The site on the GTPase Obg from Ehrlichia canis posed a problem of mixed chemistry. Aromatic and aliphatic side chains lay among histidines, charged groups and exposed loop backbone, so a binder had to cover nonpolar surface without stranding polar groups. All structures and binding effects here were model predictions, and experiments might show something different.

Target sequence: MSFIDEAKIYLKAGNGGDGCSSFRREKFIEFGGPDGGNGGNGGNIIFYTSHHINTLLYFRYKQHIKAENGNPGSSKKKSGSSGKDVIIKVPIGTQLYDEDGMLITDLNEENQKFIAAHGGKGGIGNANYKTSTNRAPRHFTFGKRGEEKHIILKLKIISDVGIIGLPNAGKSSFLASCTNSKTKIADYPFTTLEPHLGVAFIDNTELVLADIPGLIPGAHLGHGIGDKFLKHIERCSILLHIIDCTLDNIIESYECIRKELSFYNKELSNKTEFIVLNKSDLLDKKEINQKKQILSNHTKKEIFISSIKNNRYPILSTLIKQIHKKYTNTKPHIYDPFNI

Starting design, a three-helix minibinder of 93 residues: DDDDEELLKLMEELFEEFEKLMDDAEKKFDAIDEDDDDKKDKIYKEYTKKLNELLEKMLEKAKKNLNEEQREGFEELMFEQYIQFIIFMIKYQ

Predicted starting complex, target first:
């Protein structure tokens, strides 16, 4: 699985540089005045949200994040330079937790910054301890250590729905209806697979729906660009299985798709799935209830009835509630490279 | 210092170039009338072409610099960014 909803990382902010203890050398004077400069501050580690990033995949490969130390002070009152901050971009909706599982912050706004680890303060040089009564102090301070911690990044799963079903089940018309025709075909240049995507805005929630072409007999080839799209479906919070209720054998239609999911991988076949009996406007109520009953005897999955005449808002509203419920109750896949 | 340094460098380059591209597209959309579907479609086609050129460039760098396992991870990221582009463009429709 390429999508990571959780990552554990190590942060080490920069240490402060030490202060300097030194004295000017002057001709014919044994001890010149104090001239040791301050150390520079260590760099911070800063998280920054971007709406152009939607995955924590980067953190599979970068688990140790360190900011620069500050440089020590020098003679002639020269201060050490501060260490460079490290700025790390994360998706909007990223939460930071400590190792104890306590929430540190919820980064849910665009262009939001958060200092996750503070750099250490630079030390003070002896030149800054000079007073009228102590004109040649030898005292200086060391730089402070930067913060060091492990944190857990959790990405709040934004509501994604994978639409599956046989050809001609009405997936594209269902997608268009749900999104008020705000849809695009994804013409990825390195594949012949052209998923149809749409965005719906329901109850202040953005719902991304994907109509998945080519999930049909023979999709279990297990390589190439088709695999990348099926990996994208694995990121979906739920699957919405569209079945043409006018078909004679809806059990066969259901099982055909279930077999293809099973051939691909267990995680996809175990994903939360809802069923929509589509094209119900072509049947009378008795026929619809009979088809629903037949399918309910076969599977315990929740079944919706859909027609071209019905408002699909109740279906979408129920999906959003179930996605939020799953987000709250689902154990995250813990990617923990530290195994302490 | 670890085997994934080139992969991380390419991932960072992809994110930076994608961000520049999307910021530029956003400026173009903000400069036109919301009701001008012809100009929206022209911008969509223009930036689809620019994104495809970026992805081709990044794929060539990946083939040169990454082993097969790393390249598969990078190509997966490329696909996810392409999906993000499509979602972005839908929002301006």

Trial 1 introduced N52→H/Q84→N, and predicted affinity rose. On helix 2, the binder's new H52 kept the asparagine's contact with target P189 and added a hydrogen bond to the backbone of target D187. On helix 3, Q84 had hydrogen-bonded to target N54 and the H51 backbone. The shorter N84 still lay against N54 but bonded to the backbones of target H51 and H52. Better pairing with loop backbone plausibly explained the gain, though neither mutation was tested alone. Both were carried forward.

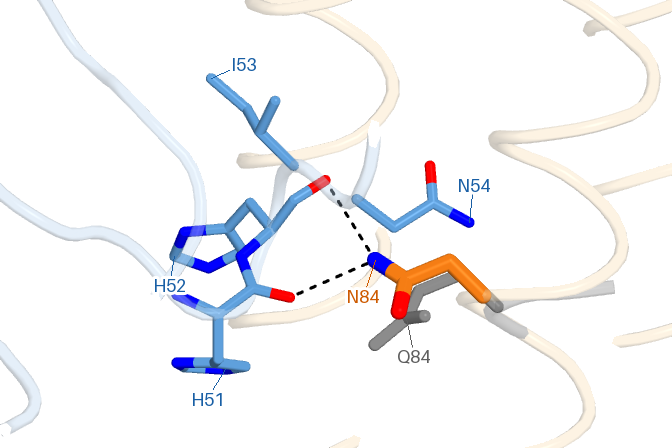
Q84→N beside target H51, H52, I53 and N54, with the old side chain gray, the new one orange and target residues blue. In every panel, a dashed line is a polar contact in that particular model; only those that persist from model to model count as bonds in the text.

In trial 2, L8→Y/L59→M was predicted to destabilize the complex greatly relative to the best design so far. L8 on helix 1 had nestled against target Y58, Y61 and K62, whereas tyrosine reached only K62, and binder L7, E12 and F15 lost contacts too. M59 on helix 2 still touched target F190. The bulky ring probably unseated helix 1, although a cost from methionine could not be excluded.

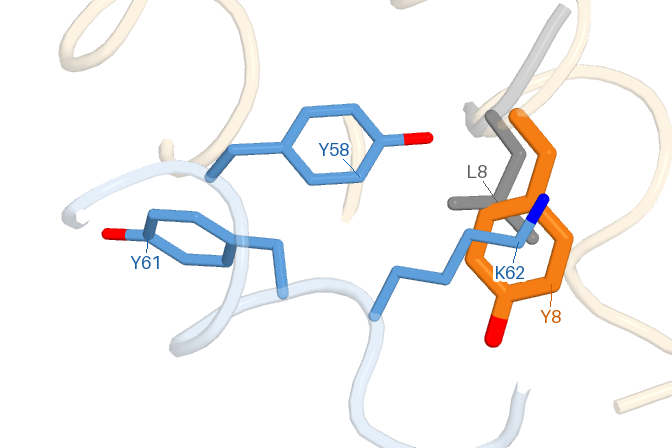
L8→Y with target Y58, Y61 and K62.

With L8→N/I90→V in trial 3, predicted affinity fell sharply. The binder could not be placed reliably, so only the old contacts offered clues. Asparagine put a polar amide where leucine had met the target's tyrosines. Valine shortened a helix 3 side chain that had rested on target K184, L197 and V199. Either change could have weakened a nonpolar anchor.

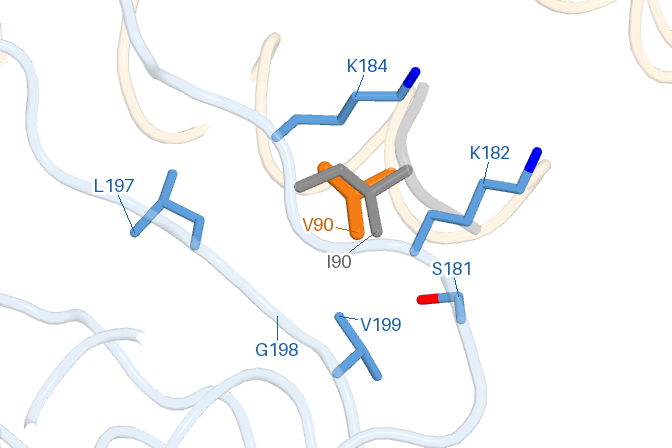
I90→V near target K184, L197 and V199.

Trial 4, Y47→H/K91→R, left predicted affinity about the same. Position 47 on helix 2 had no lasting target contact with either side chain. On helix 3, arginine preserved the lysine's salt bridge to target E206, suggesting that either positive group could serve. The pair was not kept.

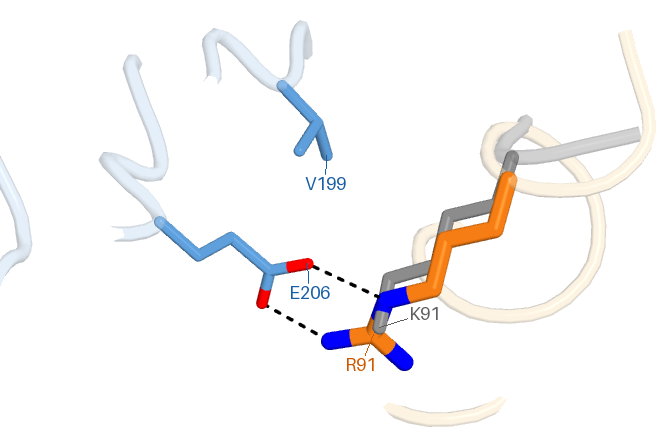
K91→R with target V199 and E206.

The L8→I/E56→K variant of trial 5 was expected to bind about as well as the best design so far and was set aside. Isoleucine retained leucine's contacts with target Y58, Y61 and K62, consistent with this patch suiting a medium-sized aliphatic group. Position 56 on helix 2 only grazed target F190, whichever charge it bore.

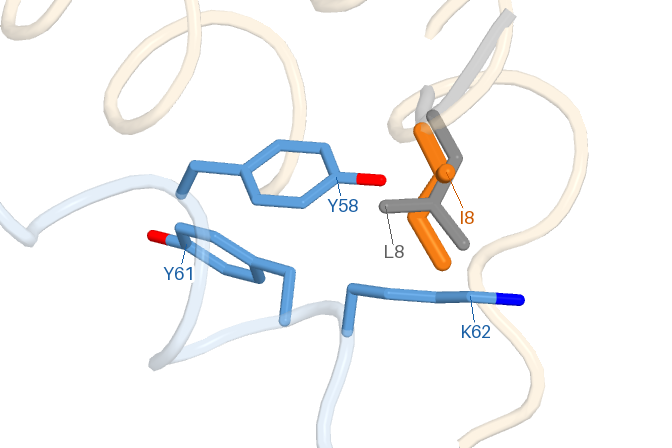
L8→I with target Y58, Y61 and K62.

Trial 6 combined E76→W/I87→M and was expected to give a much weaker binder. On helix 3, E76 had touched target L57 and formed a salt bridge with target K231, while I87 had sat against target V208. No dependable bound arrangement emerged for the variant. Losing the charge, adding a large indole or replacing a branched side chain with a flexible one might each have contributed.

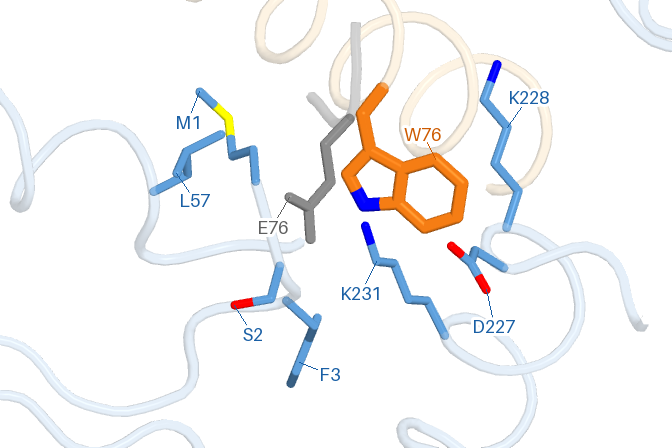
E76→W near target F3, L57, K228 and K231.

Predicted affinity fell with F15→V/E75→T in trial 7. F15 on helix 1 had spanned target I53 and Y58, but the smaller valine reached only I53. On helix 3, threonine traded the glutamate's salt bridge to target K228 for contact with I225 and a hydrogen bond to H232. Binder L55 and F79 also came away from target Y188, suggesting a shifted fit for which the new contacts did not compensate.

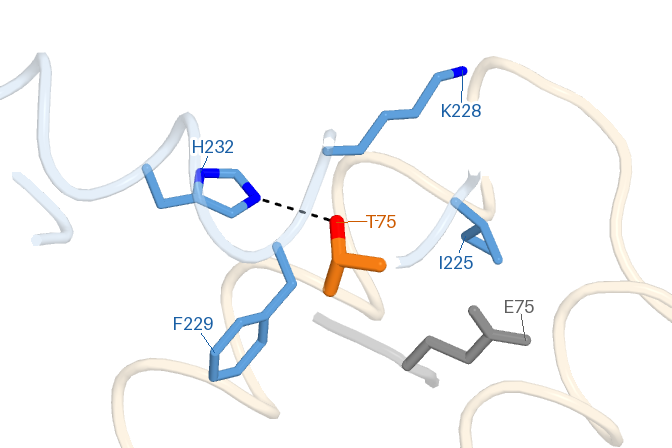
E75→T among target I225, K228, F229 and H232.

In trial 8, M22→F/L77→E was predicted to destabilize the complex severely. M22 on helix 1 had leaned on target H52, and L77 on helix 3 on target L57. The variant's placement was too uncertain to read new contacts. A carboxylate facing leucine could have been costly to bury, and a rigid phenyl ring might have crowded the histidine.

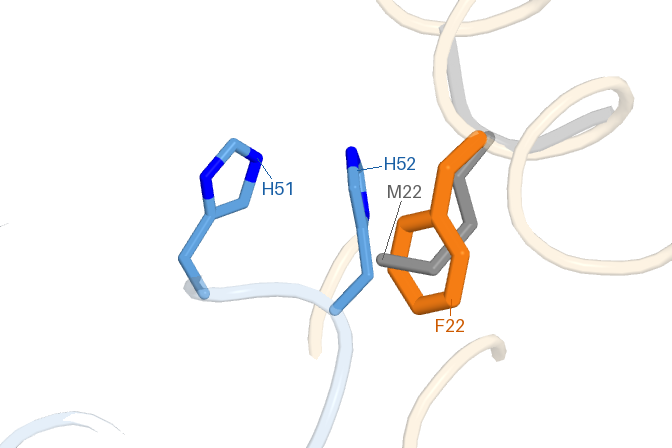
M22→F beside target H51 and H52.

Trial 9 made F88→V/K91→R, which was predicted to stabilize the complex. Position 88 on helix 3 only brushed target H51 before and after, and R91 maintained the salt bridge to target E206. Elsewhere, binder E26 gained a hydrogen bond to target H51, and binder E56 settled against target F190. Since K91→R had brought no gain in trial 4, the smaller valine may have allowed a closer fit. That earlier trial also changed position 47, however, so the credit remained uncertain. Both mutations were carried forward into the best design so far.

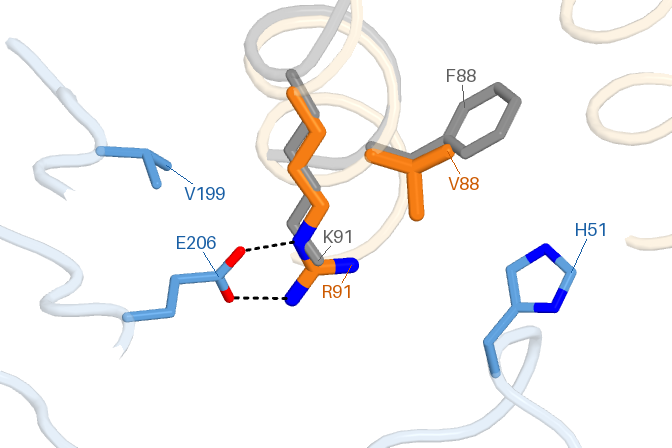
K91→R and F88→V with target H51, V199 and E206.

E72→A/I83→Y, in trial 10, made little difference to predicted affinity and was not retained. Both positions lay on helix 3, where alanine removed only a marginal contact with target K228. Tyrosine kept the isoleucine's contacts with target L197 and H232, reached R235 and hydrogen-bonded to D160. Losses elsewhere, including that between binder L55 and target Y188, may have offset these additions.

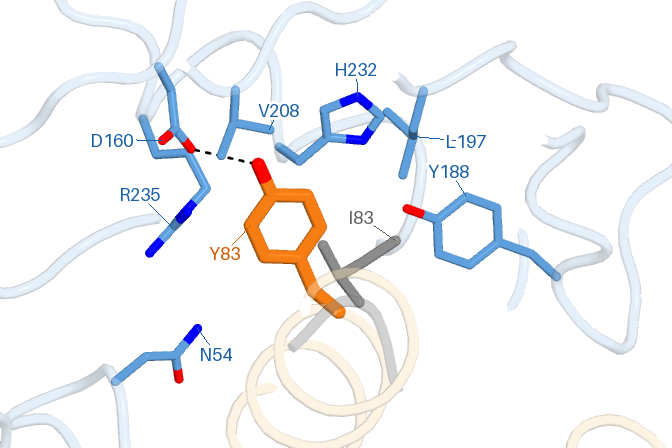
I83→Y near target D160, L197, H232 and R235.

The E19→Q/Y82→F design of trial 11 was expected to be a weaker binder. On helix 1, glutamine reduced a salt bridge with target K89 to a neutral hydrogen bond. On helix 3, phenylalanine still lay against target A186 and Y188 but lacked the hydroxyl that had bonded to target D187 and the backbone of D187 and Y188. These polar losses were the likely cause, in unknown proportions.

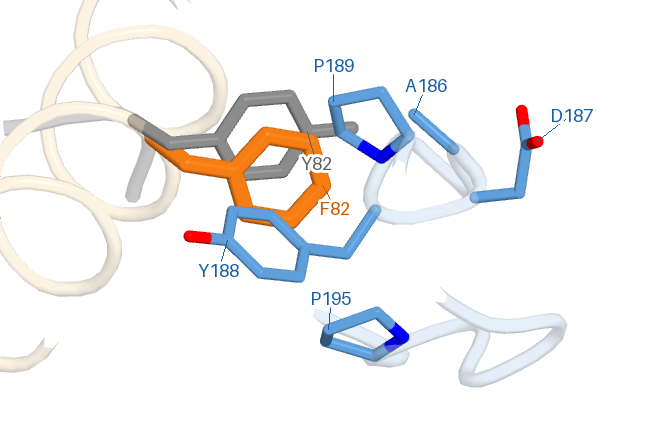
Y82→F beside target A186, D187, Y188 and P189.

Predicted affinity held roughly steady in trial 12, with E19→D/D23→T on helix 1. Aspartate preserved the salt bridge to target K89 and hydrogen-bonded to target H52, while threonine gave up the bond that D23 had made to that histidine. Binder E26 also bonded to it, so the polar network appeared to have rearranged at little cost. Neither mutation was kept.

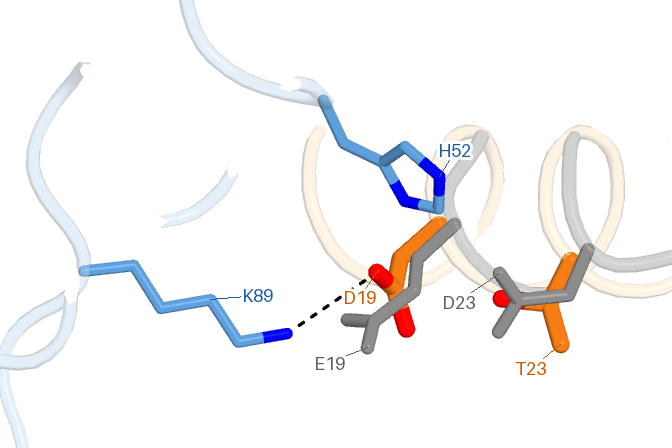
E19→D and D23→T with target H52 and K89.

Trial 13, L59→H/I83→Y, was predicted to leave the complex about as stable and was not adopted. Histidine took over leucine's contact with target F190. Y83 again hydrogen-bonded to target D160, but binder E75 lost its salt bridge to target K228. As in trial 10, the tyrosine variant seemed to exchange interactions without net benefit.

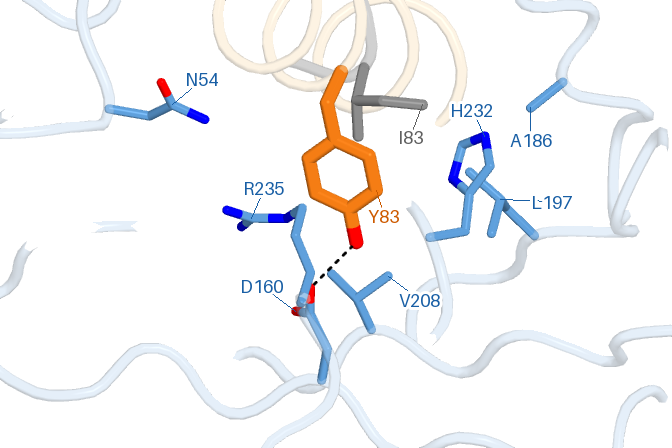
I83→Y among target D160, L197, V208, H232 and R235.

After D41→L/Q93→N in trial 14, predicted affinity fell. D41 on helix 2 had formed a salt bridge with target K184, whereas leucine found no consistent partner. The binder's terminal Q93 had lain along target K182 and K184, but the shorter asparagine only skimmed S181 and K184. Binder Y82 also lost a hydrogen bond to target D187. A looser hold on this lysine-bearing loop was a reasonable explanation.

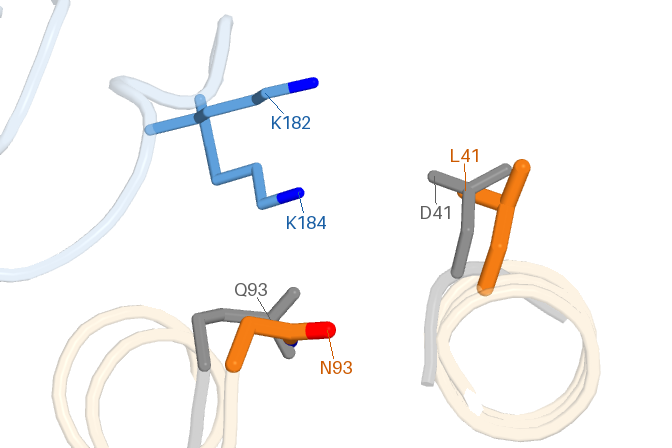
Q93→N and D41→L with target K182 and K184.

Trial 15 tested E26→K/L55→Q, and expected binding strength was about unchanged. Lysine on helix 1 lost the glutamate's hydrogen bond to target H51, but binder Y92 formed one instead, perhaps compensating. L55 on helix 2 had covered target Y188, P189 and F190, while glutamine touched only P189. The contacts did not clearly explain why this loss was tolerated. The pair was not carried forward.

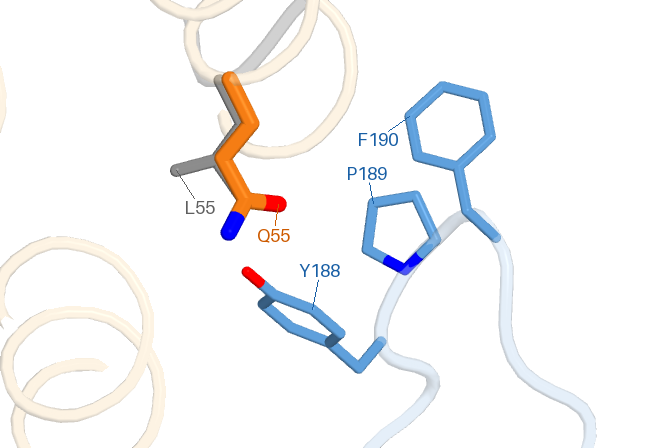
L55→Q beside target Y188, P189 and F190.

The overall best design came from trial 9 and carried N52→H/Q84→N/F88→V/K91→R. Its interface was modelled with confidence, and it was expected to be a much stronger binder than the starting design.

Final sequence: DDDDEELLKLMEELFEEFEKLMDDAEKKFDAIDEDDDDKKDKIYKEYTKKLHELLEKMLEKAKKNLNEEQREGFEELMFEQYINFIIVMIRYQ

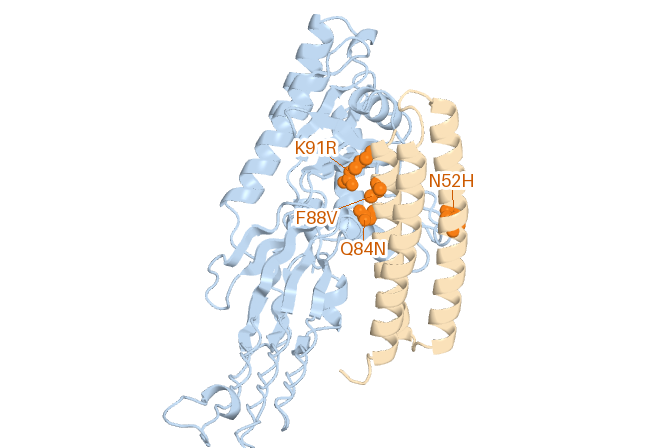
The whole final complex, with the target pale blue, the binder pale orange and side chains that differ from the start as orange spheres.

The predictions favored a binder with a nonpolar core to its interface. This included leucine or isoleucine at position 8 against target Y58 and Y61, and a large hydrophobic group at 15. Along helix 3, L77 met target L57, F79 met target Y188 and F229, and I83, I87 and I90 covered the target's strand residues L197, V199 and V208. Around that core, they favored hydrogen bonds to loop backbone from binder H52, Y82 and N84, and valine at 88 together with arginine at 91. The preferred charges were complementary, with acids at binder 19, 41, 75 and 76 facing target K89, K184, K228 and K231, and a base at 91 facing target E206.

Binder positions 23, 26, 47, 55, 56, 72 and 83 tolerated the substitutions tried, and 59 accepted histidine. The predictions disfavored variants that put tyrosine or asparagine at 8, shrank 15, 90 or 93, added bulk at 22 or 76, placed a charge at 77 or methionine at 87, or removed the paired acids or the Y82 hydroxyl. Because every mutation came with a partner, each single-position preference remained an inference.